The target is transcription antitermination protein NusB from Mycoplasma, possibly a single domain of it.

Target sequence: MDSIDKIKKTVNFSYDRMKQRMEYISILYQCELLEKDINIDKLFDDININENKVQTIEKLKFTLPKIKHLLKLATNDRQWEQIEPLIRAILIYGVFEMNFNEPALVINEMINITKIYSPGNAYKFVNGILDKFKR

Starting nanobody, numbered sequentially along the chain: QVQLVESGGGLVQAGGSLRLSCAASGFTVSDYSMHWYRQAPGKEREWVAAIRKENDSQHYADSVKGRFTISRDNAKNTVYLQMNSLKPEDTAVYYCNVFLKSVVKLFGDYWGQGTQVTVSA

Computed backbone of the complex, before any changes:
Amino acid sequence: MDSIDKIKKTVNFSYDRMKQRMEYISILYQCELLEKDINIDKLFDDININENKVQTIEKLKFTLPKIKHLLKLATNDRQWEQIEPLIRAILIYGVFEMNFNEPALVINEMINITKIYSPGNAYKFVNGILDKFKR
Amino acid sequence: QVQLVESGGGLVQAGGSLRLSCAASGFTVSDYSMHWYRQAPGKEREWVAAIRKENDSQHYADSVKGRFTISRDNAKNTVYLQMNSLKPEDTAVYYCNVFLKSVVKLFGDYWGQGTQVTVSA
């Protein structure tokens, strides 16, 4: 396997992983924006969501009260509602994924997503908050 | 101690039927959503079916809809997967799964040992 093939394989894997993360973040973003809970039964009916991913979303829903409690403590309760809904969704998903993947990896990926979808220095805020959940 | 034990697998010809059982201990199956997964050799594990705690709604992967039925018997603390019209592509190890509340982590994720289903052409 030549070096060009290795680079293409690595780039495709990274893009696919980011796409998966954005699917989860988008669901959380809609919930934060609209002040609604995740509707698992509706997600099973959604032809745009891979059926294997619905279990991950169910775990998100199951753990969301605990994640939000921890994030409200980390951001000082009164600040949480002032945070933009997309940034709240990124923080929620970041805390969630840190239970399955290395914290440094997750934080870097959340920073990259924040840079793509949010202007200015929001990524520094995301980094600062998620760093509190590192071991 | 949480434990999930699958049984009921075996060798069956295409078009046949099997019923898998998942006997649970250490928790009450009606309090949690329960799932079936499968993994064929050399493939990633894939979700098959779920029965949800909130409304007992049943959900299925497109590949098994209309052929498989998930159910539970609360008196026996057991979850079932009735598999009809079996195809060779259903050949896999089938796993039962639950995620529970945890004091240490966001949740505890529990799997059975699996039961082999082999569907011959």

All structures and binding effects described here were predicted by computation, and none was measured in a laboratory.

## Step 1: p.His35Thr + p.Phe99Gln

The binder's His35, in CDR1, hydrogen-bonded to target Glu58, while its Phe99, in CDR3, lay against target Glu58, Lys59 and Phe62. Replacing both brought a large predicted loss. The variant could not be placed reliably on the target. Threonine may have been too short to reach Glu58, and glutamine lacked the aromatic face, but their effects could not be separated.

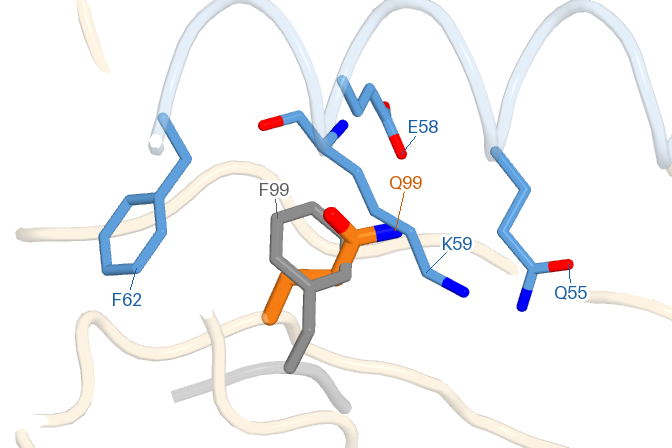
The p.Phe99Gln site near target Gln55, Glu58, Lys59 and Phe62, with the old side chain gray, the new one orange and target residues blue, as in all close-ups. The close-ups each come from a single predicted structure, whose polar contacts are dashed; the text follows the consensus of the predictions, so the two can differ.

## Step 2: p.Phe99Lys + p.Leu106Ile

Two CDR3 residues changed: Phe99, beside target Glu58, Lys59 and Phe62, and Leu106, nestled among target Thr63, Lys66, Ile67, Phe96 and Asn99. The modelled interaction got much weaker, and no dependable binding geometry emerged. The new lysine might have been repelled by target Lys59, or isoleucine's branch near the backbone might have fitted poorly.

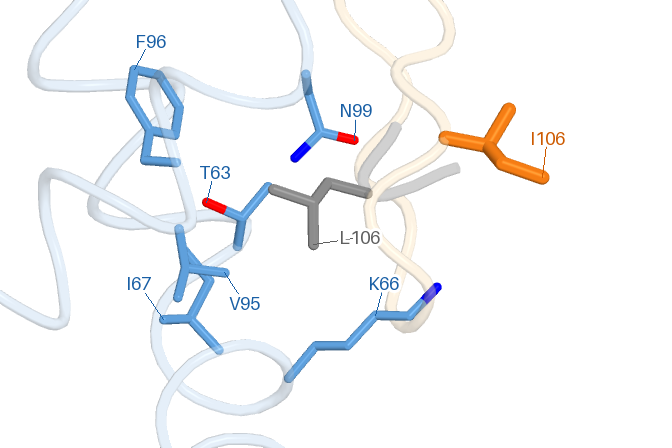
The p.Leu106Ile variant overlaid on the earlier pose, with target Thr63, Lys66, Ile67, Val95, Phe96 and Asn99.

## Step 3: p.Phe99Arg + p.Lys101Phe

The binder's Phe99 and Lys101, both in CDR3, shared contact with target Phe62, and Phe99 also met Glu58 and Lys59. The predicted effect was strongly negative, leaving the binding mode unresolved. Every polar replacement of Phe99 had now fared badly, which suggested a need for its ring, although each had come with another mutation.

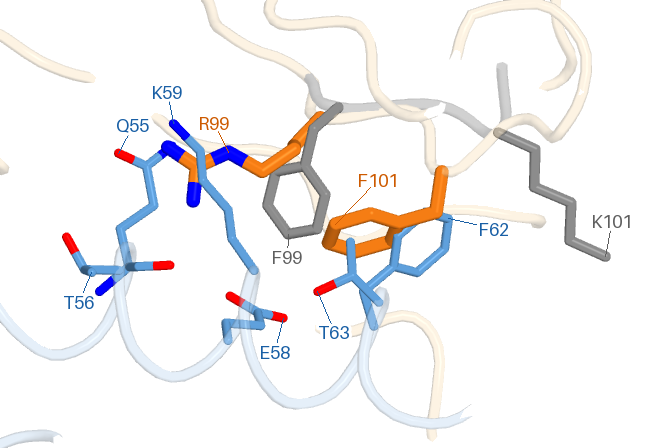
The p.Phe99Arg + p.Lys101Phe variant overlaid on the earlier pose, near target Gln55, Glu58, Lys59, Phe62 and Thr63.

## Step 4: p.Arg52Pro

Arg52, in CDR2, rested against target Ile40 and Asp41 and formed salt bridges with Asp41 and Glu58. With proline there, the nanobody was expected to be a far weaker binder. Its position on the target became uncertain, probably because proline removed a positive charge serving these acidic residues and may also have strained the backbone.

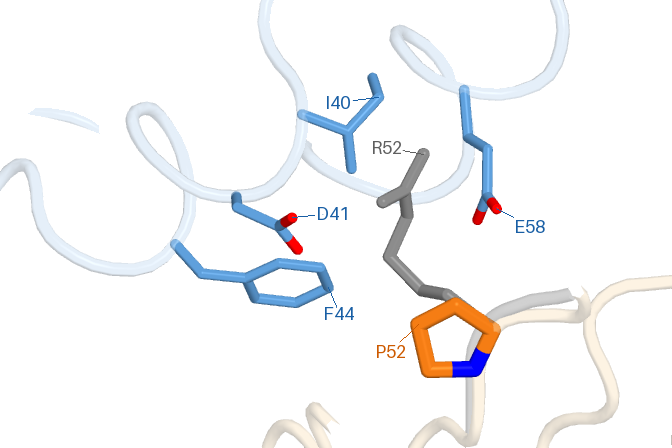
The p.Arg52Pro variant overlaid on the earlier pose, with target Ile40, Asp41, Phe44 and Glu58.

## Step 5: p.Lys101Met

This mutation took CDR3 Lys101, which leaned on target Phe62, to an uncharged residue of similar length. A large predicted loss followed, with no trustworthy model of the complex. The original contact did not explain this, since methionine usually sits well against an aromatic ring. Lysine's charge may have mattered indirectly.

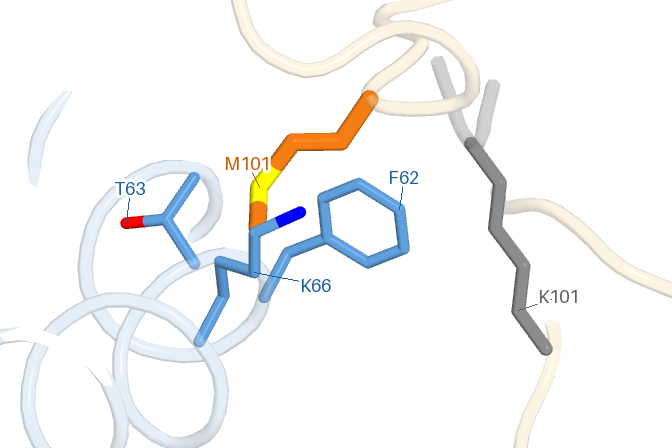
The p.Lys101Met site with target Phe62, Thr63 and Lys66.

## Step 6: p.Phe107Glu

The binder's Phe107, in CDR3, touched target Lys59, Phe62, Thr63 and Phe100. Glutamate made the modelled interaction much weaker, and the nanobody found no convincing placement. The likely cause was the exchange of a large nonpolar ring for a carboxylate, which is costly to shield from water even with a lysine nearby.

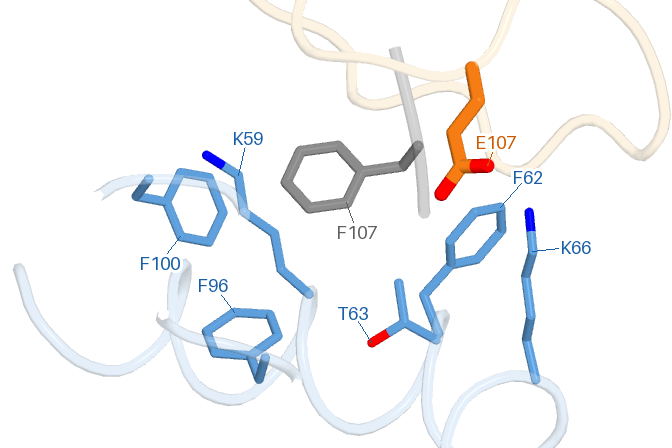
The p.Phe107Glu variant overlaid on the earlier pose, with target Lys59, Phe62, Thr63, Lys66, Phe96 and Phe100.

## Step 7: p.His35Arg + p.Phe107Asn

These mutations replaced the binder's His35, hydrogen-bonded to target Glu58, and its Phe107, set against target Lys59, Phe62, Thr63 and Phe100. Their joint predicted effect was strongly negative, and new contacts could not be assigned. Arginine could in principle pair with Glu58 but may have been too long, while asparagine probably could not replace the ring's nonpolar surface.

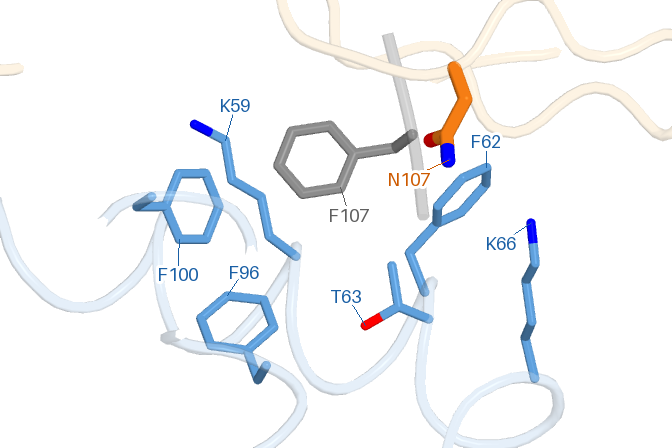
The p.Phe107Asn site, overlaid on the earlier pose, with target Lys59, Phe62, Thr63, Lys66, Phe96 and Phe100.

## Step 8: p.Gly108Glu

Gly108, in CDR3, had no persistent contact with the target. Changing it to glutamate gave a predicted gain, and this variant became the running best. Glu108 also stayed clear of the target, so direct contacts did not account for the result. Replacing a flexible glycine may have steadied the loop that carried Leu106 and Phe107.

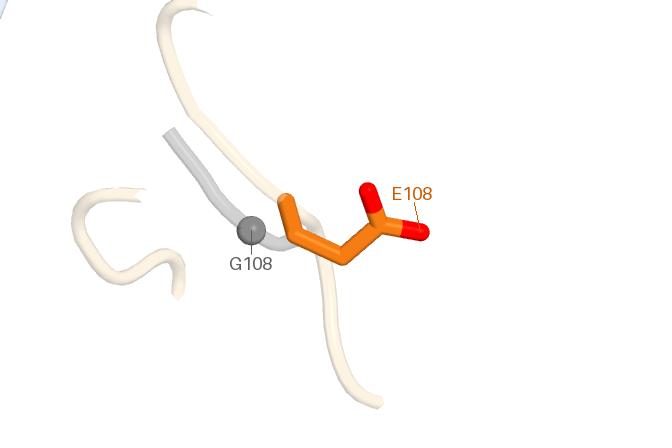
The p.Gly108Glu site, with no target residue close enough to be drawn.

## Step 9: p.Gln58Lys

The binder's Gln58, in CDR2, formed no lasting interaction with the target. With lysine in its place, the modelled interaction was essentially unchanged, and the mutation was not kept. The lysine found no partner either, which suggested that added positive charge achieved little without an acid in reach.

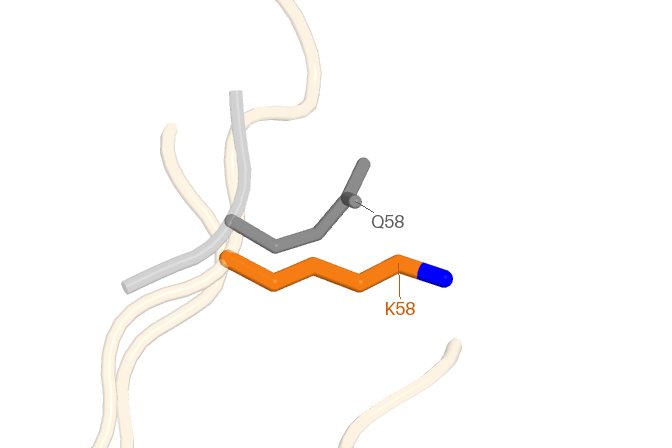
The p.Gln58Lys site, with no target residue near enough to show.

## Step 10: p.Asn55Gly + p.Ser57Arg

Asn55 and Ser57, in CDR2, each hydrogen-bonded to target Asp41. The double mutant was expected to be a stronger binder and took over as the running best, retaining Glu108.

Gly55 no longer engaged the target, but Arg57 formed salt bridges with Asp41 and Asp45. Nearby, the binder's His35 came against target Gln55 and its framework Tyr37 hydrogen-bonded to that residue. Binder Trp47 traded target Phe44 and Gln55 for Asn52, and binder Arg52 lost its salt bridge to Glu58. Pairing arginine with the acidic patch plausibly drove the gain, although glycine's share was not isolated.

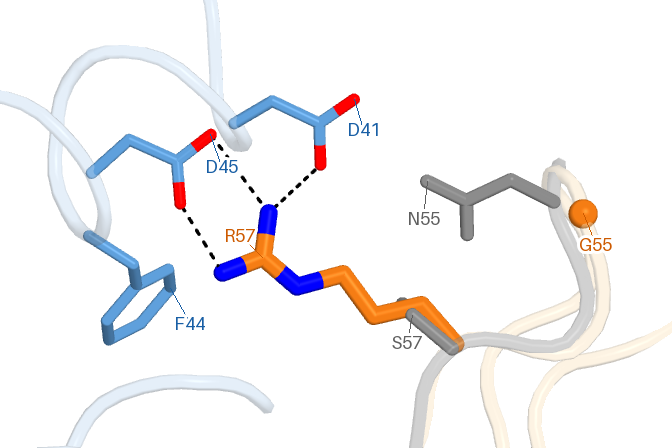
The p.Asn55Gly + p.Ser57Arg sites, with the old binder overlaid on the new pose, near target Asp41, Phe44 and Asp45.

## Step 11: p.His35Leu + p.Phe107Asp

In the running best, His35 touched target Gln55 and hydrogen-bonded to Glu58, while Phe107 now lay against target Lys59 and Asn99. The pair of mutations caused a large predicted loss, and the complex could not be modelled with confidence. Leucine could not supply the hydrogen bond, and aspartate probably shared the drawbacks of glutamate at position 107. Either could have been responsible.

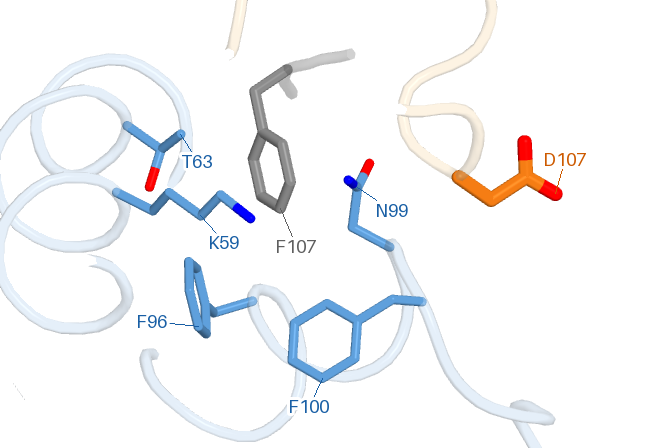
The p.Phe107Asp site, overlaid on the earlier pose, with target Lys59, Thr63, Phe96, Asn99 and Phe100.

## Step 12: p.His59Ile

The binder's His59, in CDR2, sat against target Phe44, Glu51 and Val54. The modelled interaction got much weaker with isoleucine, which kept only the Phe44 contact. Binder Trp47 also parted from target Asn52, Arg52 left target Val54, and Tyr60 lost a backbone hydrogen bond to target Glu51. The flat, polar ring seemed to suit this mixed surface and help seat its neighbors in a way a branched aliphatic group could not.

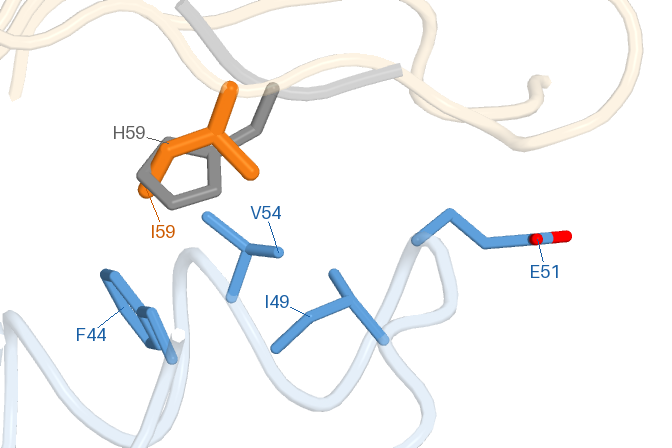
The p.His59Ile site with target Phe44, Ile49, Glu51 and Val54.

## Step 13: p.Leu106Pro

Leu106, in CDR3, fitted among target Thr63, Lys66, Ile67 and Asn99, and also made a backbone hydrogen bond with Asn99. Proline had a strongly negative predicted effect, and no well-defined complex remained. With a shorter reach, a restricted backbone and no amide hydrogen, it probably could neither fill the site nor preserve the loop's shape.

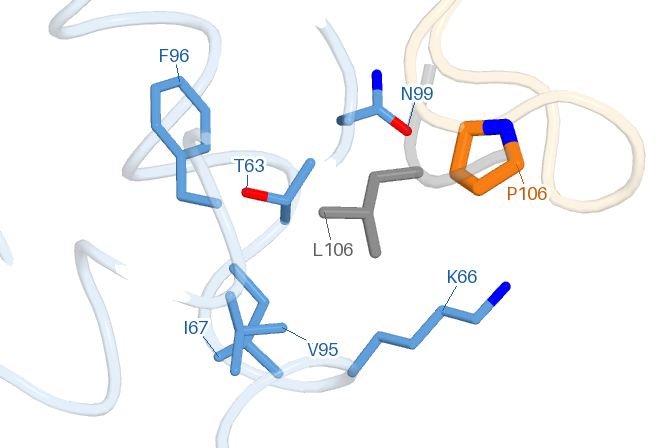
The p.Leu106Pro variant overlaid on the earlier pose, with target Thr63, Lys66, Ile67, Val95, Phe96 and Asn99.

## Step 14: p.Arg57Tyr + p.Asp109Glu

Both original binder residues made salt bridges, CDR2 Arg57 with target Asp41 and Asp45, and CDR3 Asp109 with target Lys59. The result was expected to be a much weaker binder.

Glu109 preserved the pairing with Lys59, whereas Tyr57 merely rested against Asp41. Binder Tyr37 lost its hydrogen bond to target Gln55 as His35 gained one, Trp47 moved from target Asn52 back to Phe44, and Tyr32 picked up target Phe62. The missing charge at position 57 was the likelier cause, though a cost from the longer Glu109 could not be excluded.

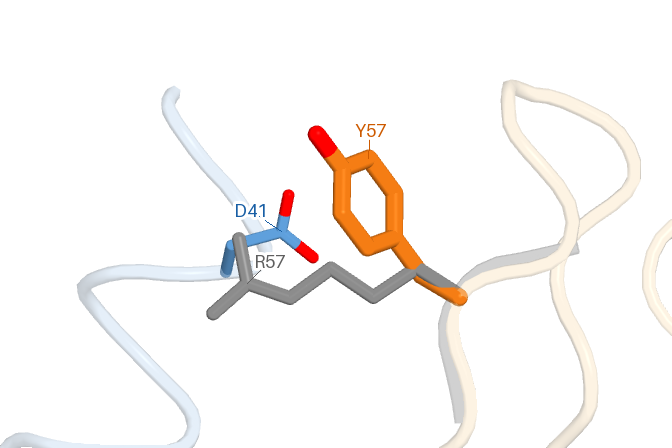
The p.Arg57Tyr site, with the old binder overlaid on the new pose, beside target Asp41.

## Step 15: p.Asn97Tyr + p.Lys101Leu

In CDR3, Asn97 hydrogen-bonded to target Gln55, and Lys101 lay against target Phe62. Changing both produced a large predicted loss.

Tyr97 touched Gln55 and hydrogen-bonded to target Lys59, and Leu101 reached Phe62 and Thr63, but the nanobody shifted. Its Trp47, Ala50 and Arg52 came against target Phe44, while His35, Trp47 and Arg52 gave up target Gln55, Asn52 and Val54, respectively. Tyrosine's bulk may have displaced the binder, though removing Lys101 had already been costly on its own.

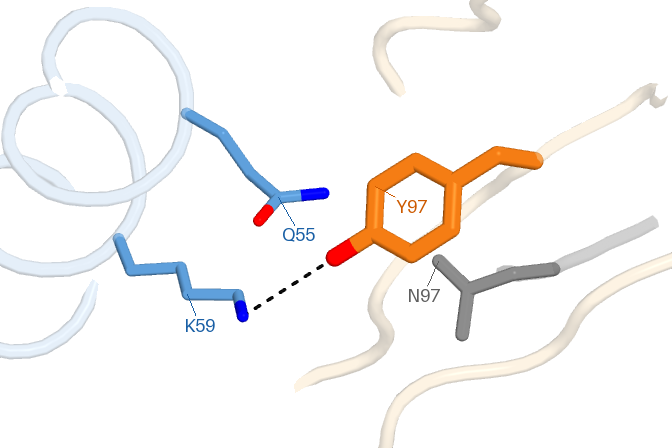
The p.Asn97Tyr site with target Gln55 and Lys59.

## The overall best design

The design from step 10 was the overall best. It carried p.Asn55Gly + p.Ser57Arg + p.Gly108Glu, had a confidently modelled interface, and was expected to be a much stronger binder than the starting nanobody.

Final sequence: QVQLVESGGGLVQAGGSLRLSCAASGFTVSDYSMHWYRQAPGKEREWVAAIRKEGDRQHYADSVKGRFTISRDNAKNTVYLQMNSLKPEDTAVYYCNVFLKSVVKLFEDYWGQGTQVTVSA

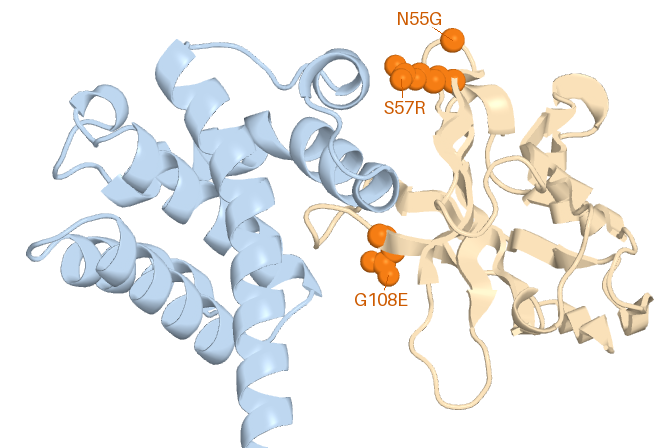
The whole final complex, with the target pale blue, the binder pale orange and side chains that differ from the start as orange spheres.

## What the predictions favored

At the target's acidic Asp41 and Asp45, the predictions favored long, positive side chains, with binder Arg52 pairing with Asp41 and Arg57 with both. The central Gln55 and Glu58 took hydrogen bonds from the binder's Ser33, His35, Tyr37 and Asn97. Target Phe44, Glu51 and Val54 suited the ring of binder His59, while Asp109 answered target Lys59.

Along the target surface from Lys59 to Ile67, together with Asn99, the predictions favored aromatic residues at binder positions 99 and 107 and leucine at 106. They also preferred lysine at 101 and glutamate over glycine at 108, for reasons the contacts left open.

The clearest mutations to avoid, each a large predicted loss by itself, were proline at binder position 52 or 106, isoleucine at 59, methionine at 101 and glutamate at 107. Replacing His35, Arg57, Asn97 or Phe99 also looked unfavorable, but that evidence came only from paired mutations.